# A two-helix minibinder against a Massilia Hpt domain

Our starting design was a 64-residue minibinder that laid two helices against an Hpt domain-containing protein from an unclassified Massilia. All structures and binding effects here were computed, not measured in a laboratory.

Target: MSAPDLQGKVDLMAKLFRGRLPVRFEKMNEALAACQAGAADPQAGLTELHRLLHSLAGAAGTFGLDGLGQQAKEIEHQVAALLANGQHSDADLARIGQALHTLQSKN

Starting design: SRFLRILYQEIEEFVEDARERVEREARRGGRSAREARREAEEEARLLLRIANEIAQELRRRASQ

A model of the two together, with the target as the first chain:
């Protein structure tokens, strides 16, 4: 396989990644909603949000979307800190939600 | 490698999204669900083939 053939296949996978961004963002919004007061299992929601952000950060960096990857990693770290604390406030979730909204608006 | 791990993870996410699509179509009365399943399976096979070709080429280059 020549270098152009390899790059073409990698570009197809990058296109797949970009095409799935709206679905990823929707799943993140659902996970955030599952963290809200009154939810059945807010820590499970926060864990899923962390998983989604970690996956997004790794994939974005791999497919050459370094800005998206860096922004996702910053939010991932904020979520990880809340998980490590074992609790979170409504203000924490509002901050995360604003960061996710900003992330989505740029992509 | 990390690149290949992430590549196959993206395909897994695609398959999961397709499964949700198939389930939605099944709730609507079935006929379109069979079509969606076939399309999802064909797309998954194509993506896996492409990923395997990338993996083989990267492995070949690493042995140079």
């Amino acid at each position: 396989m020549s270098a152009p053939d390899l790059q073409g296949k990698v570009d197809l996978m990058a296109k797949l990644f970009r095409g799935r961004l709206p679905v990823r963002f929707e799943k993140m919004n659902e996970a955030l909603a599952a963290c809200q007061a009154g939810a059945a299992d807010p820590q499970a929601g926060l864990t899923e949000l962390h998983r989604l952000l970690h996956s997004l950060a790794g994939a974005a960096g791999t497919f050459g979307l370094d800005g998206l990857g860096q922004q996702a990693k910053e939010i991932e770290h904020q979520v990880a800190a809340l998980l490590a604390n074992g609790q979170h406030s409504d203000a924490d979730l509002a901050r995360i939600g604003q960061a996710l909204h900003t992330l989505q608006s740029k992509n | 490698s990390r690149f290949l791990r992430i590549l196959y993870q993206e395909i897994e996410e695609f398959v999961e999204d397709a499964r949700e699509r198939v389930e939605r179509e099944a709730r609507r009365g079935g006929r379109s669900a069979r079509e969606a399943r076939r399309e999802a399976e064909e797309e998954a096979r194509l993506l896996l083939r492409i990923a395997n070709e990338i993996a083989q080429e990267l492995r070949r280059r690493a042995s140079q």

On the binder's first helix, Phe3, Ile6 and Leu7 covered a patch formed by the target's Val10, Met13, Gly58, Ala59, Thr62 and Phe63. Further along, Glu10, Glu13 and Asp17 paired with the target's Arg20 and nearby basic residues. The second helix lay along the target's N-terminal stretch, from Met1 to Leu16.

## The charged contacts and the Phe63 patch

The first candidate was F3Q+E53K. Phe3 had rested on the target's Val10 and Thr62, and Glu53 had paired with its Lys9. When we introduced these replacements, we saw much looser predicted binding. No reliable pose emerged, perhaps because a ring was lost and a positive charge now faced Lys9.

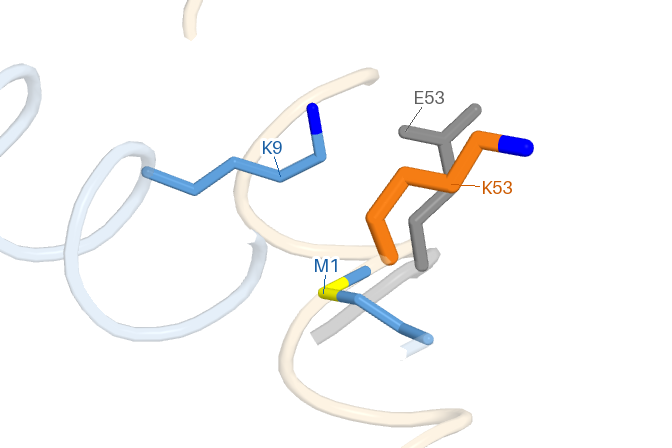
E53K near the target's Met1 and Lys9, with the old side chain gray, the new one orange and target residues blue. The close-ups each come from a single predicted structure, whose polar contacts are dashed; the text goes by what most predictions agree on, which may be fewer bonds.

Next came E13A+R61A. Glu13 had formed salt bridges with the target's Arg20 and Arg51, while Arg61 had brushed its N-terminus. The prediction classed this mutant as strongly affinity-reducing. Ala13 only grazed Arg20 and Ala61 held no contact, but the blame could not be divided between them.

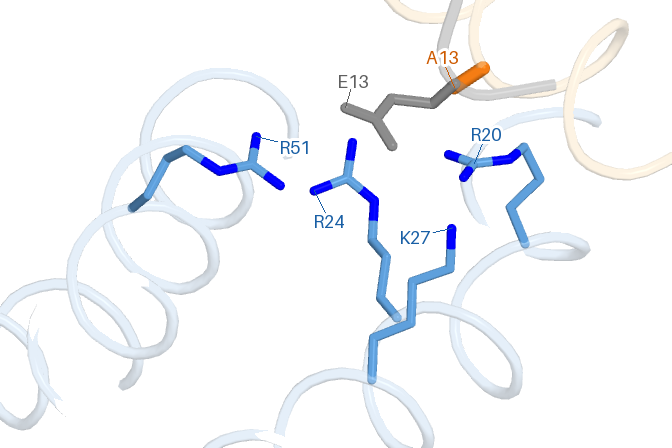
E13A with the target's Arg20, Arg24, Lys27 and Arg51.

F3Y+L7V changed Phe3, on the target's Val10 and Thr62, and Leu7, on its Met13 and Phe63. Once these replacements were made, the modelled interaction was strengthened, and this became the working design. Tyr3 lay on Thr62 and Phe63, Val7 kept the leucine's partners, and the binder's Ile6 also reached Phe63. Together they may have fitted better around that ring.

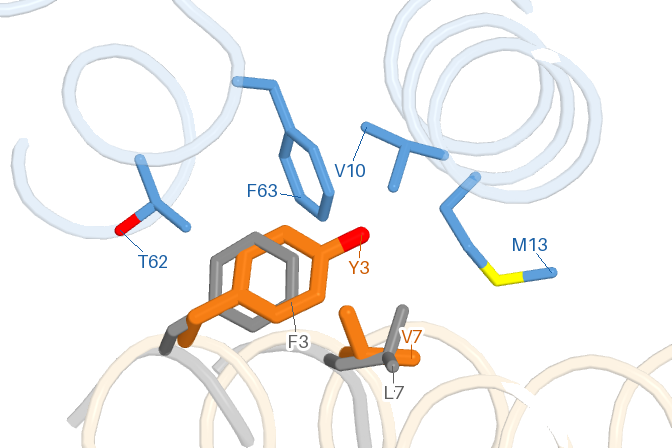
F3Y+L7V with the target's Val10, Met13, Thr62 and Phe63.

In E13G+V15L+I50V, Glu13 had paired with the target's Arg20, Val15 had no partner, and Ile50 had sat on the target's Lys9 and Met13. For this variant, predicted affinity stayed level, so the working design stood. Val50 added the target's Leu12, while Gly13 gave up the salt bridge, which therefore seemed dispensable.

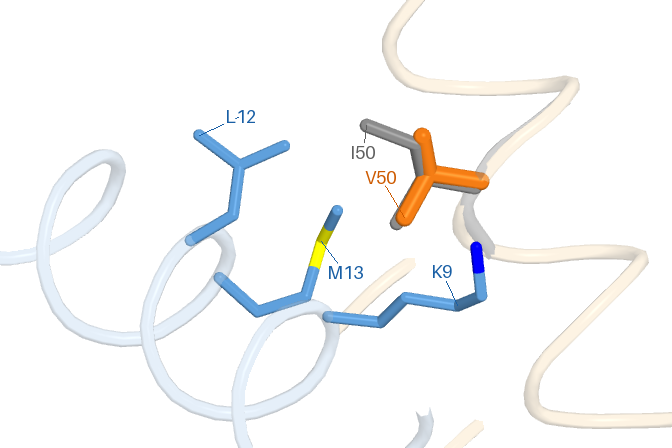
I50V with the target's Lys9, Leu12 and Met13.

Y3F+V7L+G30S restored the original residues at the target's Phe63 patch and changed a loop glycine outside the interface. The computed verdict was impairment. Phe3 returned to the target's Val10 and left Phe63, consistent with the Tyr3 and Val7 pair fitting better.

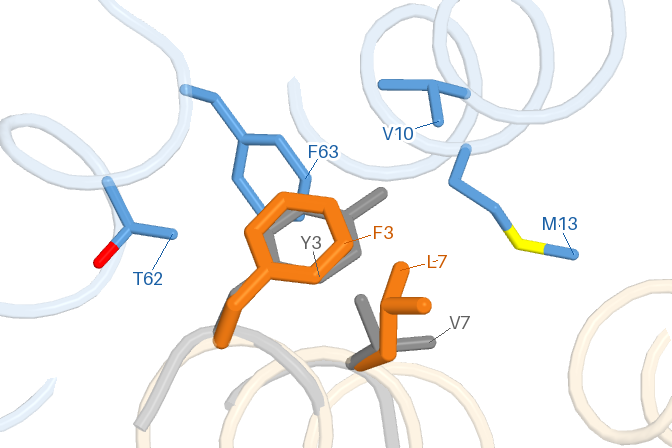
Y3F+V7L with the target's Val10, Met13, Thr62 and Phe63.

The binder was then altered by Y8A+R27P, at positions with no steady target contact. Its predicted grip was greatly loosened, and no dependable pose remained. Proline lacks the backbone hydrogen a helix needs, so damage to the fold was a plausible cause.

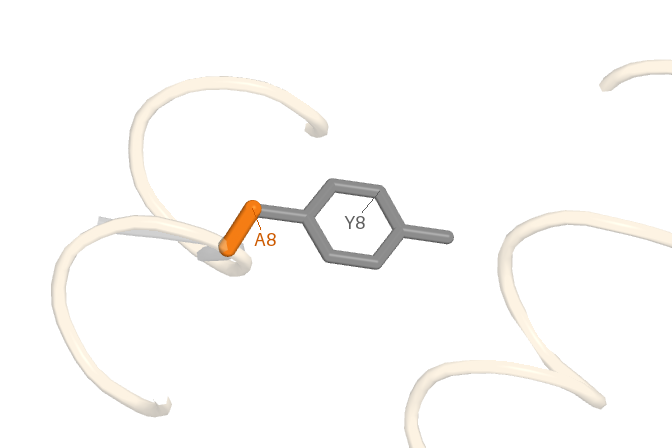
Y8A, with no target residue close enough to draw.

## Around the target's Met13 and Thr62

Y3F+I50V+A51V changed Tyr3, on the target's Thr62 and Phe63, Ile50, on its Lys9 and Met13, and Ala51, which had no steady partner. With these introduced, we saw far looser modelled binding. Phe3 left Phe63, and Val51 pressed on Met13. Since I50V had been tolerated earlier, suspicion fell on the other two.

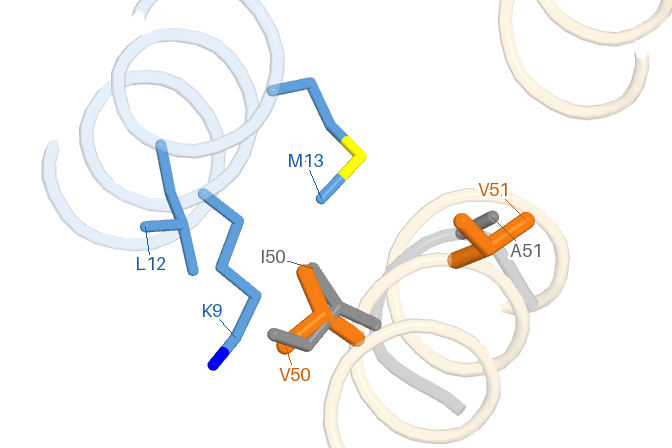
I50V+A51V with the target's Lys9, Leu12 and Met13.

In V7L+E13G+E16Q, Val7 had touched the target's Met13 and Phe63, Glu13 its Arg20, and Glu16 nothing steadily. This mutant was classed as affinity-neutral in the prediction and was set aside. Leu7 kept the same partners, suggesting that either side chain could serve here.

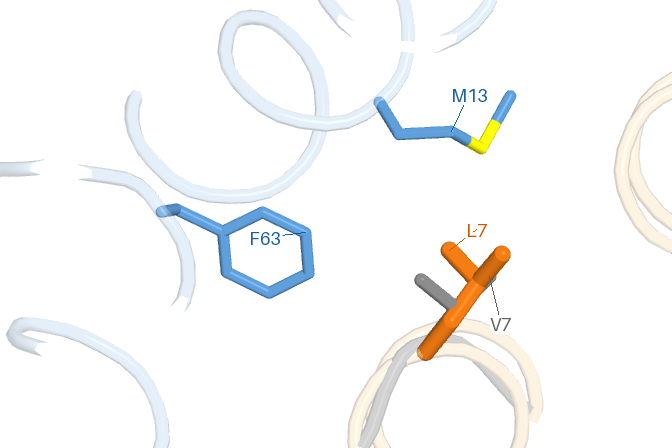
V7L with the target's Met13 and Phe63.

Y3F+A51V again changed the tyrosine on the target's Thr62 and Phe63 and the unengaged alanine. Once it was made, the predicted interaction was severely undermined. Val51 met the target's Met13, while the binder's Val7 lost Met13 and its Ile6 lost Phe63. The branched valine may have crowded the interface, though it was not tested alone.

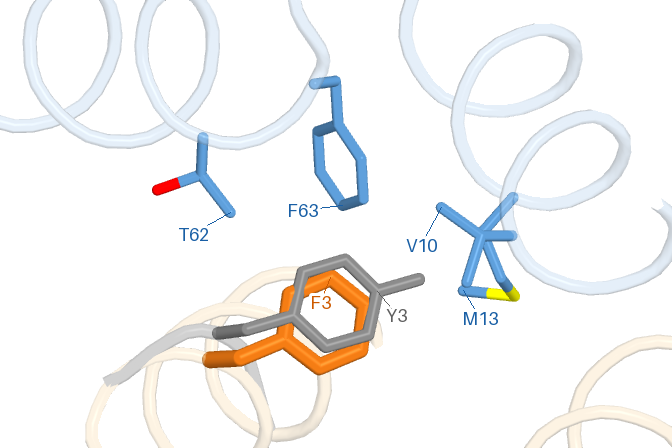
Y3F with the target's Val10, Met13, Thr62 and Phe63.

In I6T+E13G+I50V, Ile6 had lain on the target's Ala59, Thr62 and Phe63, Glu13 had paired with its Arg20, and Ile50 had touched its Lys9 and Met13. For this variant, predicted affinity rose, and it became the working design. Thr6 kept the isoleucine's partners and added a hydrogen bond to Thr62, as a side chain with both a methyl and a hydroxyl can. Gly13 only grazed Arg20, and Val50 added the target's Leu12. Those two had appeared in a neutral candidate, making Thr6 the likeliest contributor.

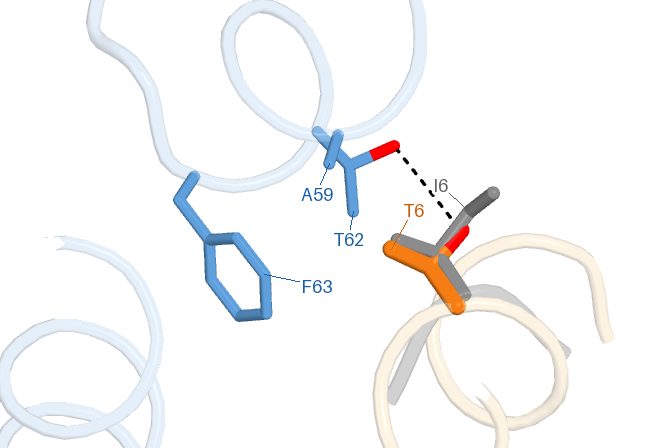
I6T with the target's Ala59, Thr62 and Phe63.

## The target's N-terminus and the Leu16 to Lys27 stretch

Y3K+E57D changed Tyr3, on the target's Thr62 and Phe63, and Glu57, on its Met1 and Leu6. The modelled verdict was severe impairment, with no trustworthy pose. Lysine probably suited the aromatic patch poorly, and aspartate may have been too short.

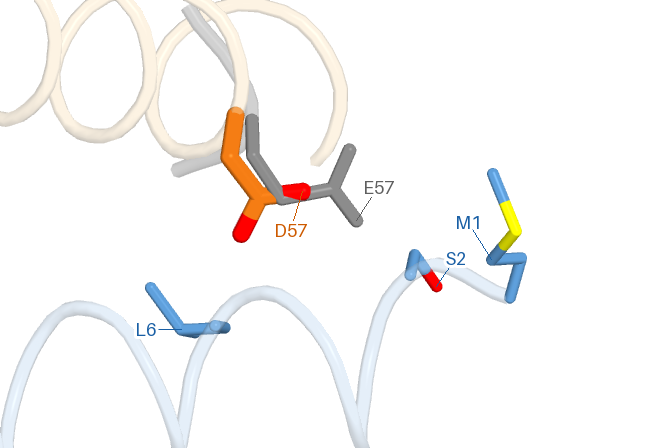
E57D with the target's Met1, Ser2 and Leu6.

The binder was next altered by I11Y+R61N. Ile11 had grazed the target's Leu16, and Arg61 its N-terminus. The predicted grip was sharply loosened. Tyr11 found no steady partner, and the binder's Glu10 and Phe14 both lost Leu16, as though the bulky ring had disturbed nearby packing.

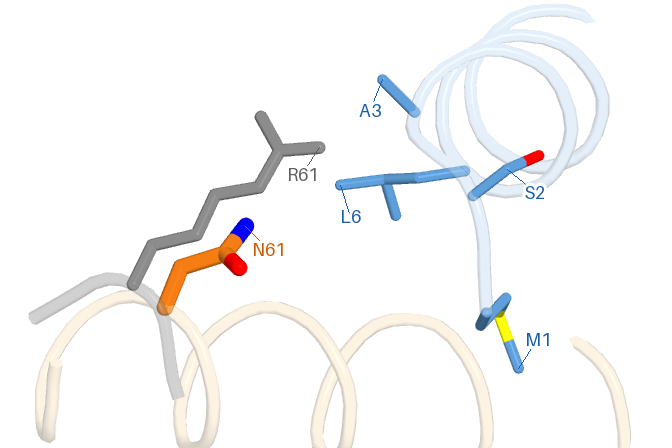
R61N with the target's Met1, Ser2, Ala3 and Leu6.

Y3M+E10V+D17Y changed Tyr3, on the target's Phe63 patch, along with Glu10 and Asp17, which had paired with its Arg20 and, respectively, Arg24 and Lys27. On introducing them, we saw much looser computed binding and no settled pose. Removing both acids probably left that basic cluster poorly matched.

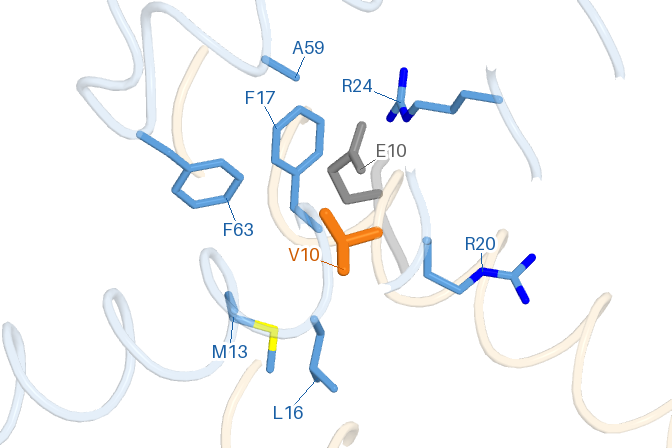
E10V with target residues including Leu16, Arg20, Arg24 and Phe63.

In Y3F+I11V, Tyr3 had covered the target's Thr62 and Phe63, and Ile11 had skimmed its Leu16. The predicted class was affinity-neutral, and the working design stayed. Phe3 shifted toward the target's Val10, and Val11 gained its Met13. The tyrosine hydroxyl thus seemed inessential in this setting.

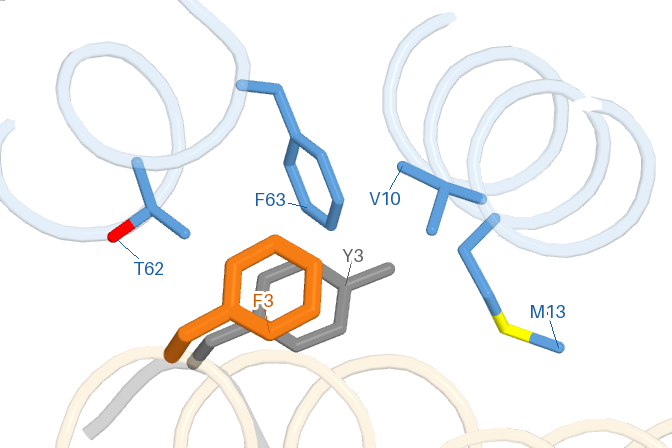
Y3F with the target's Val10, Met13, Thr62 and Phe63.

F14L+E20L+A51D changed Phe14, on the target's Leu16, Glu20, paired with its Lys27, and Ala51, just touching its Met13. Once these were made, the modelled interaction was badly undermined, leaving no credible pose. A smaller hydrophobe, a lost salt bridge or a charge beside Met13 could each have contributed.

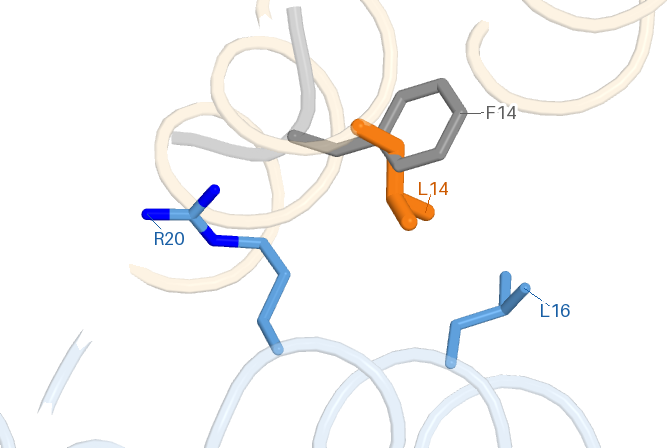
F14L with the target's Leu16 and Arg20.

In E10K+L47T, Glu10 had bridged to the target's Arg20 and Arg24, and Leu47 had rested on its Leu12 and Leu16. For this variant, predicted affinity fell steeply, and the pose was uncertain. The arginines would likely repel lysine, and threonine would cover the leucines less well.

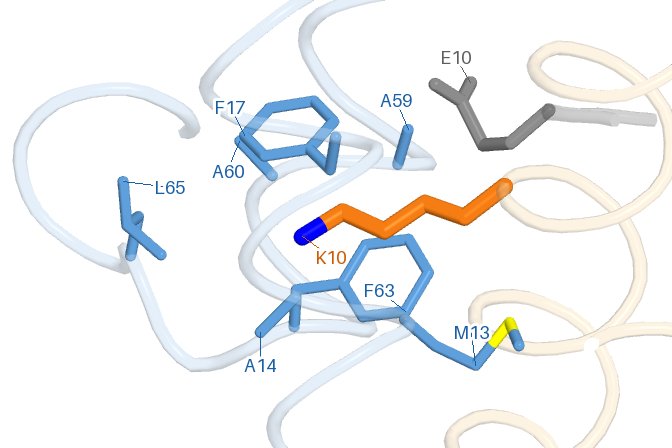
E10K laid onto the earlier design's pose, with target residues including Met13, Phe17, Ala59 and Phe63.

V7L+I11V+V15L changed Val7, on the target's Met13 and Phe63, Ile11, grazing its Leu16, and Val15, outside the interface. The computed verdict was heavy impairment. Leu7 kept its partners, but the binder's Tyr3 lost Phe63 and its Thr6 lost the hydrogen bond. Each replacement had appeared in a neutral candidate, so the combination, or leucine beside the newer Thr6, may have been responsible.

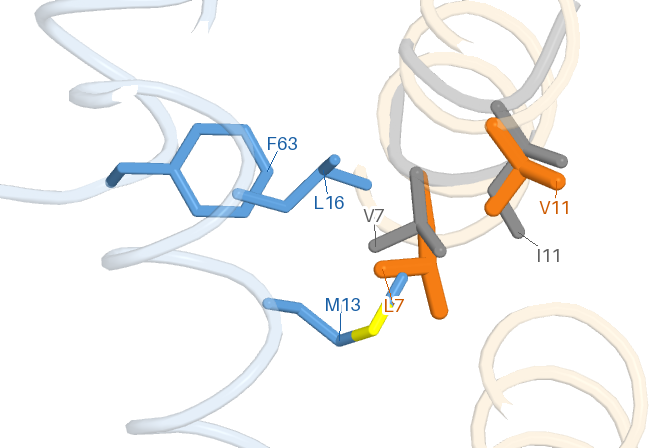
V7L+I11V with the target's Met13, Leu16 and Phe63.

The binder was also altered by D17N+R60Q+R61Y. Asp17 had paired with the target's Arg20 and Lys27, and both binder arginines had brushed its N-terminus. The predicted grip was loosened. Asn17 traded the salt bridges for a hydrogen bond to Arg20, probably a weaker link, while Gln60 and Tyr61 held no contact.

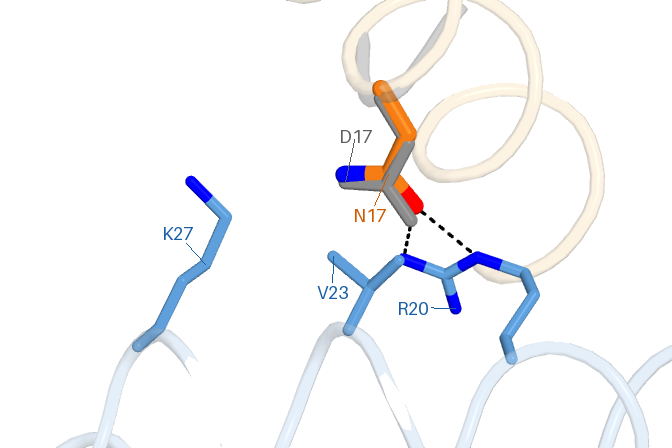
D17N with the target's Arg20, Val23 and Lys27.

In I54V+R61D, Ile54 had sat on the target's Leu6, Lys9 and Val10, with Arg61 skimming its N-terminus. With these introduced, we saw far looser predicted binding. The shorter Val54 no longer reached Val10, and Asp61 had no steady partner. Either loss may have mattered.

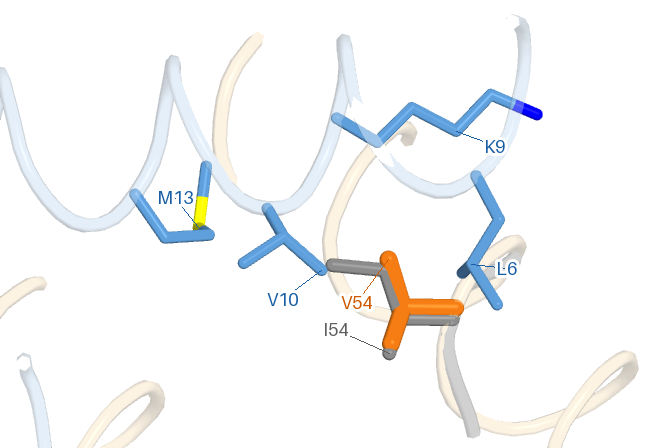
I54V with the target's Leu6, Lys9, Val10 and Met13.

## The whole interface

The best design carried F3Y+I6T+L7V+E13G+I50V. It was predicted to bind far better than the start, with a confidently modelled interface.

Final design: SRYLRTVYQEIEGFVEDARERVEREARRGGRSAREARREAEEEARLLLRVANEIAQELRRRASQ

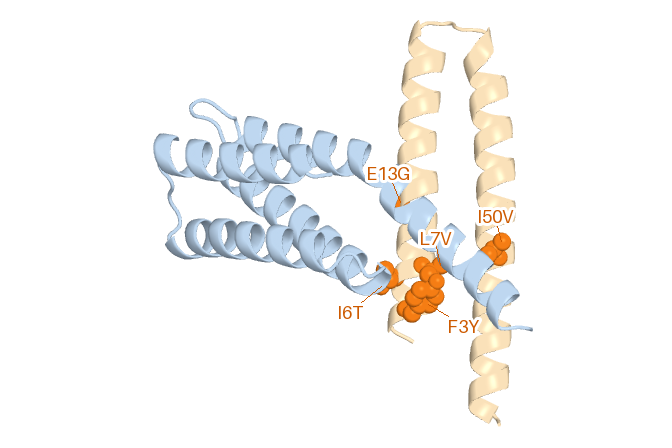
The final complex, with the target pale blue, the binder pale orange and the changed side chains as orange spheres.

Around the target's Thr62 and Phe63, the predictions favored an aromatic ring at binder position 3, a hydrogen-bonding threonine at 6 and a compact valine at 7. They favored acids at 10 and 17 facing the target's Arg20, Arg24 and Lys27, while the acid at 13 was expendable. The binder's Phe14, Leu47, Val50 and Ile54 supplied hydrophobic cover from the target's Leu6 to Leu16, flanked by its own Glu20, Glu53 and Glu57.

The warnings all came from combined replacements. The predictions disfavored lysine facing the target's basic residues, shorter side chains at binder positions 14, 47 and 54, a bulky ring at 11, valine or aspartate in place of Ala51, and proline within a helix. Every candidate that replaced the binder's Arg61 also lost predicted affinity, which its faint contacts did not explain.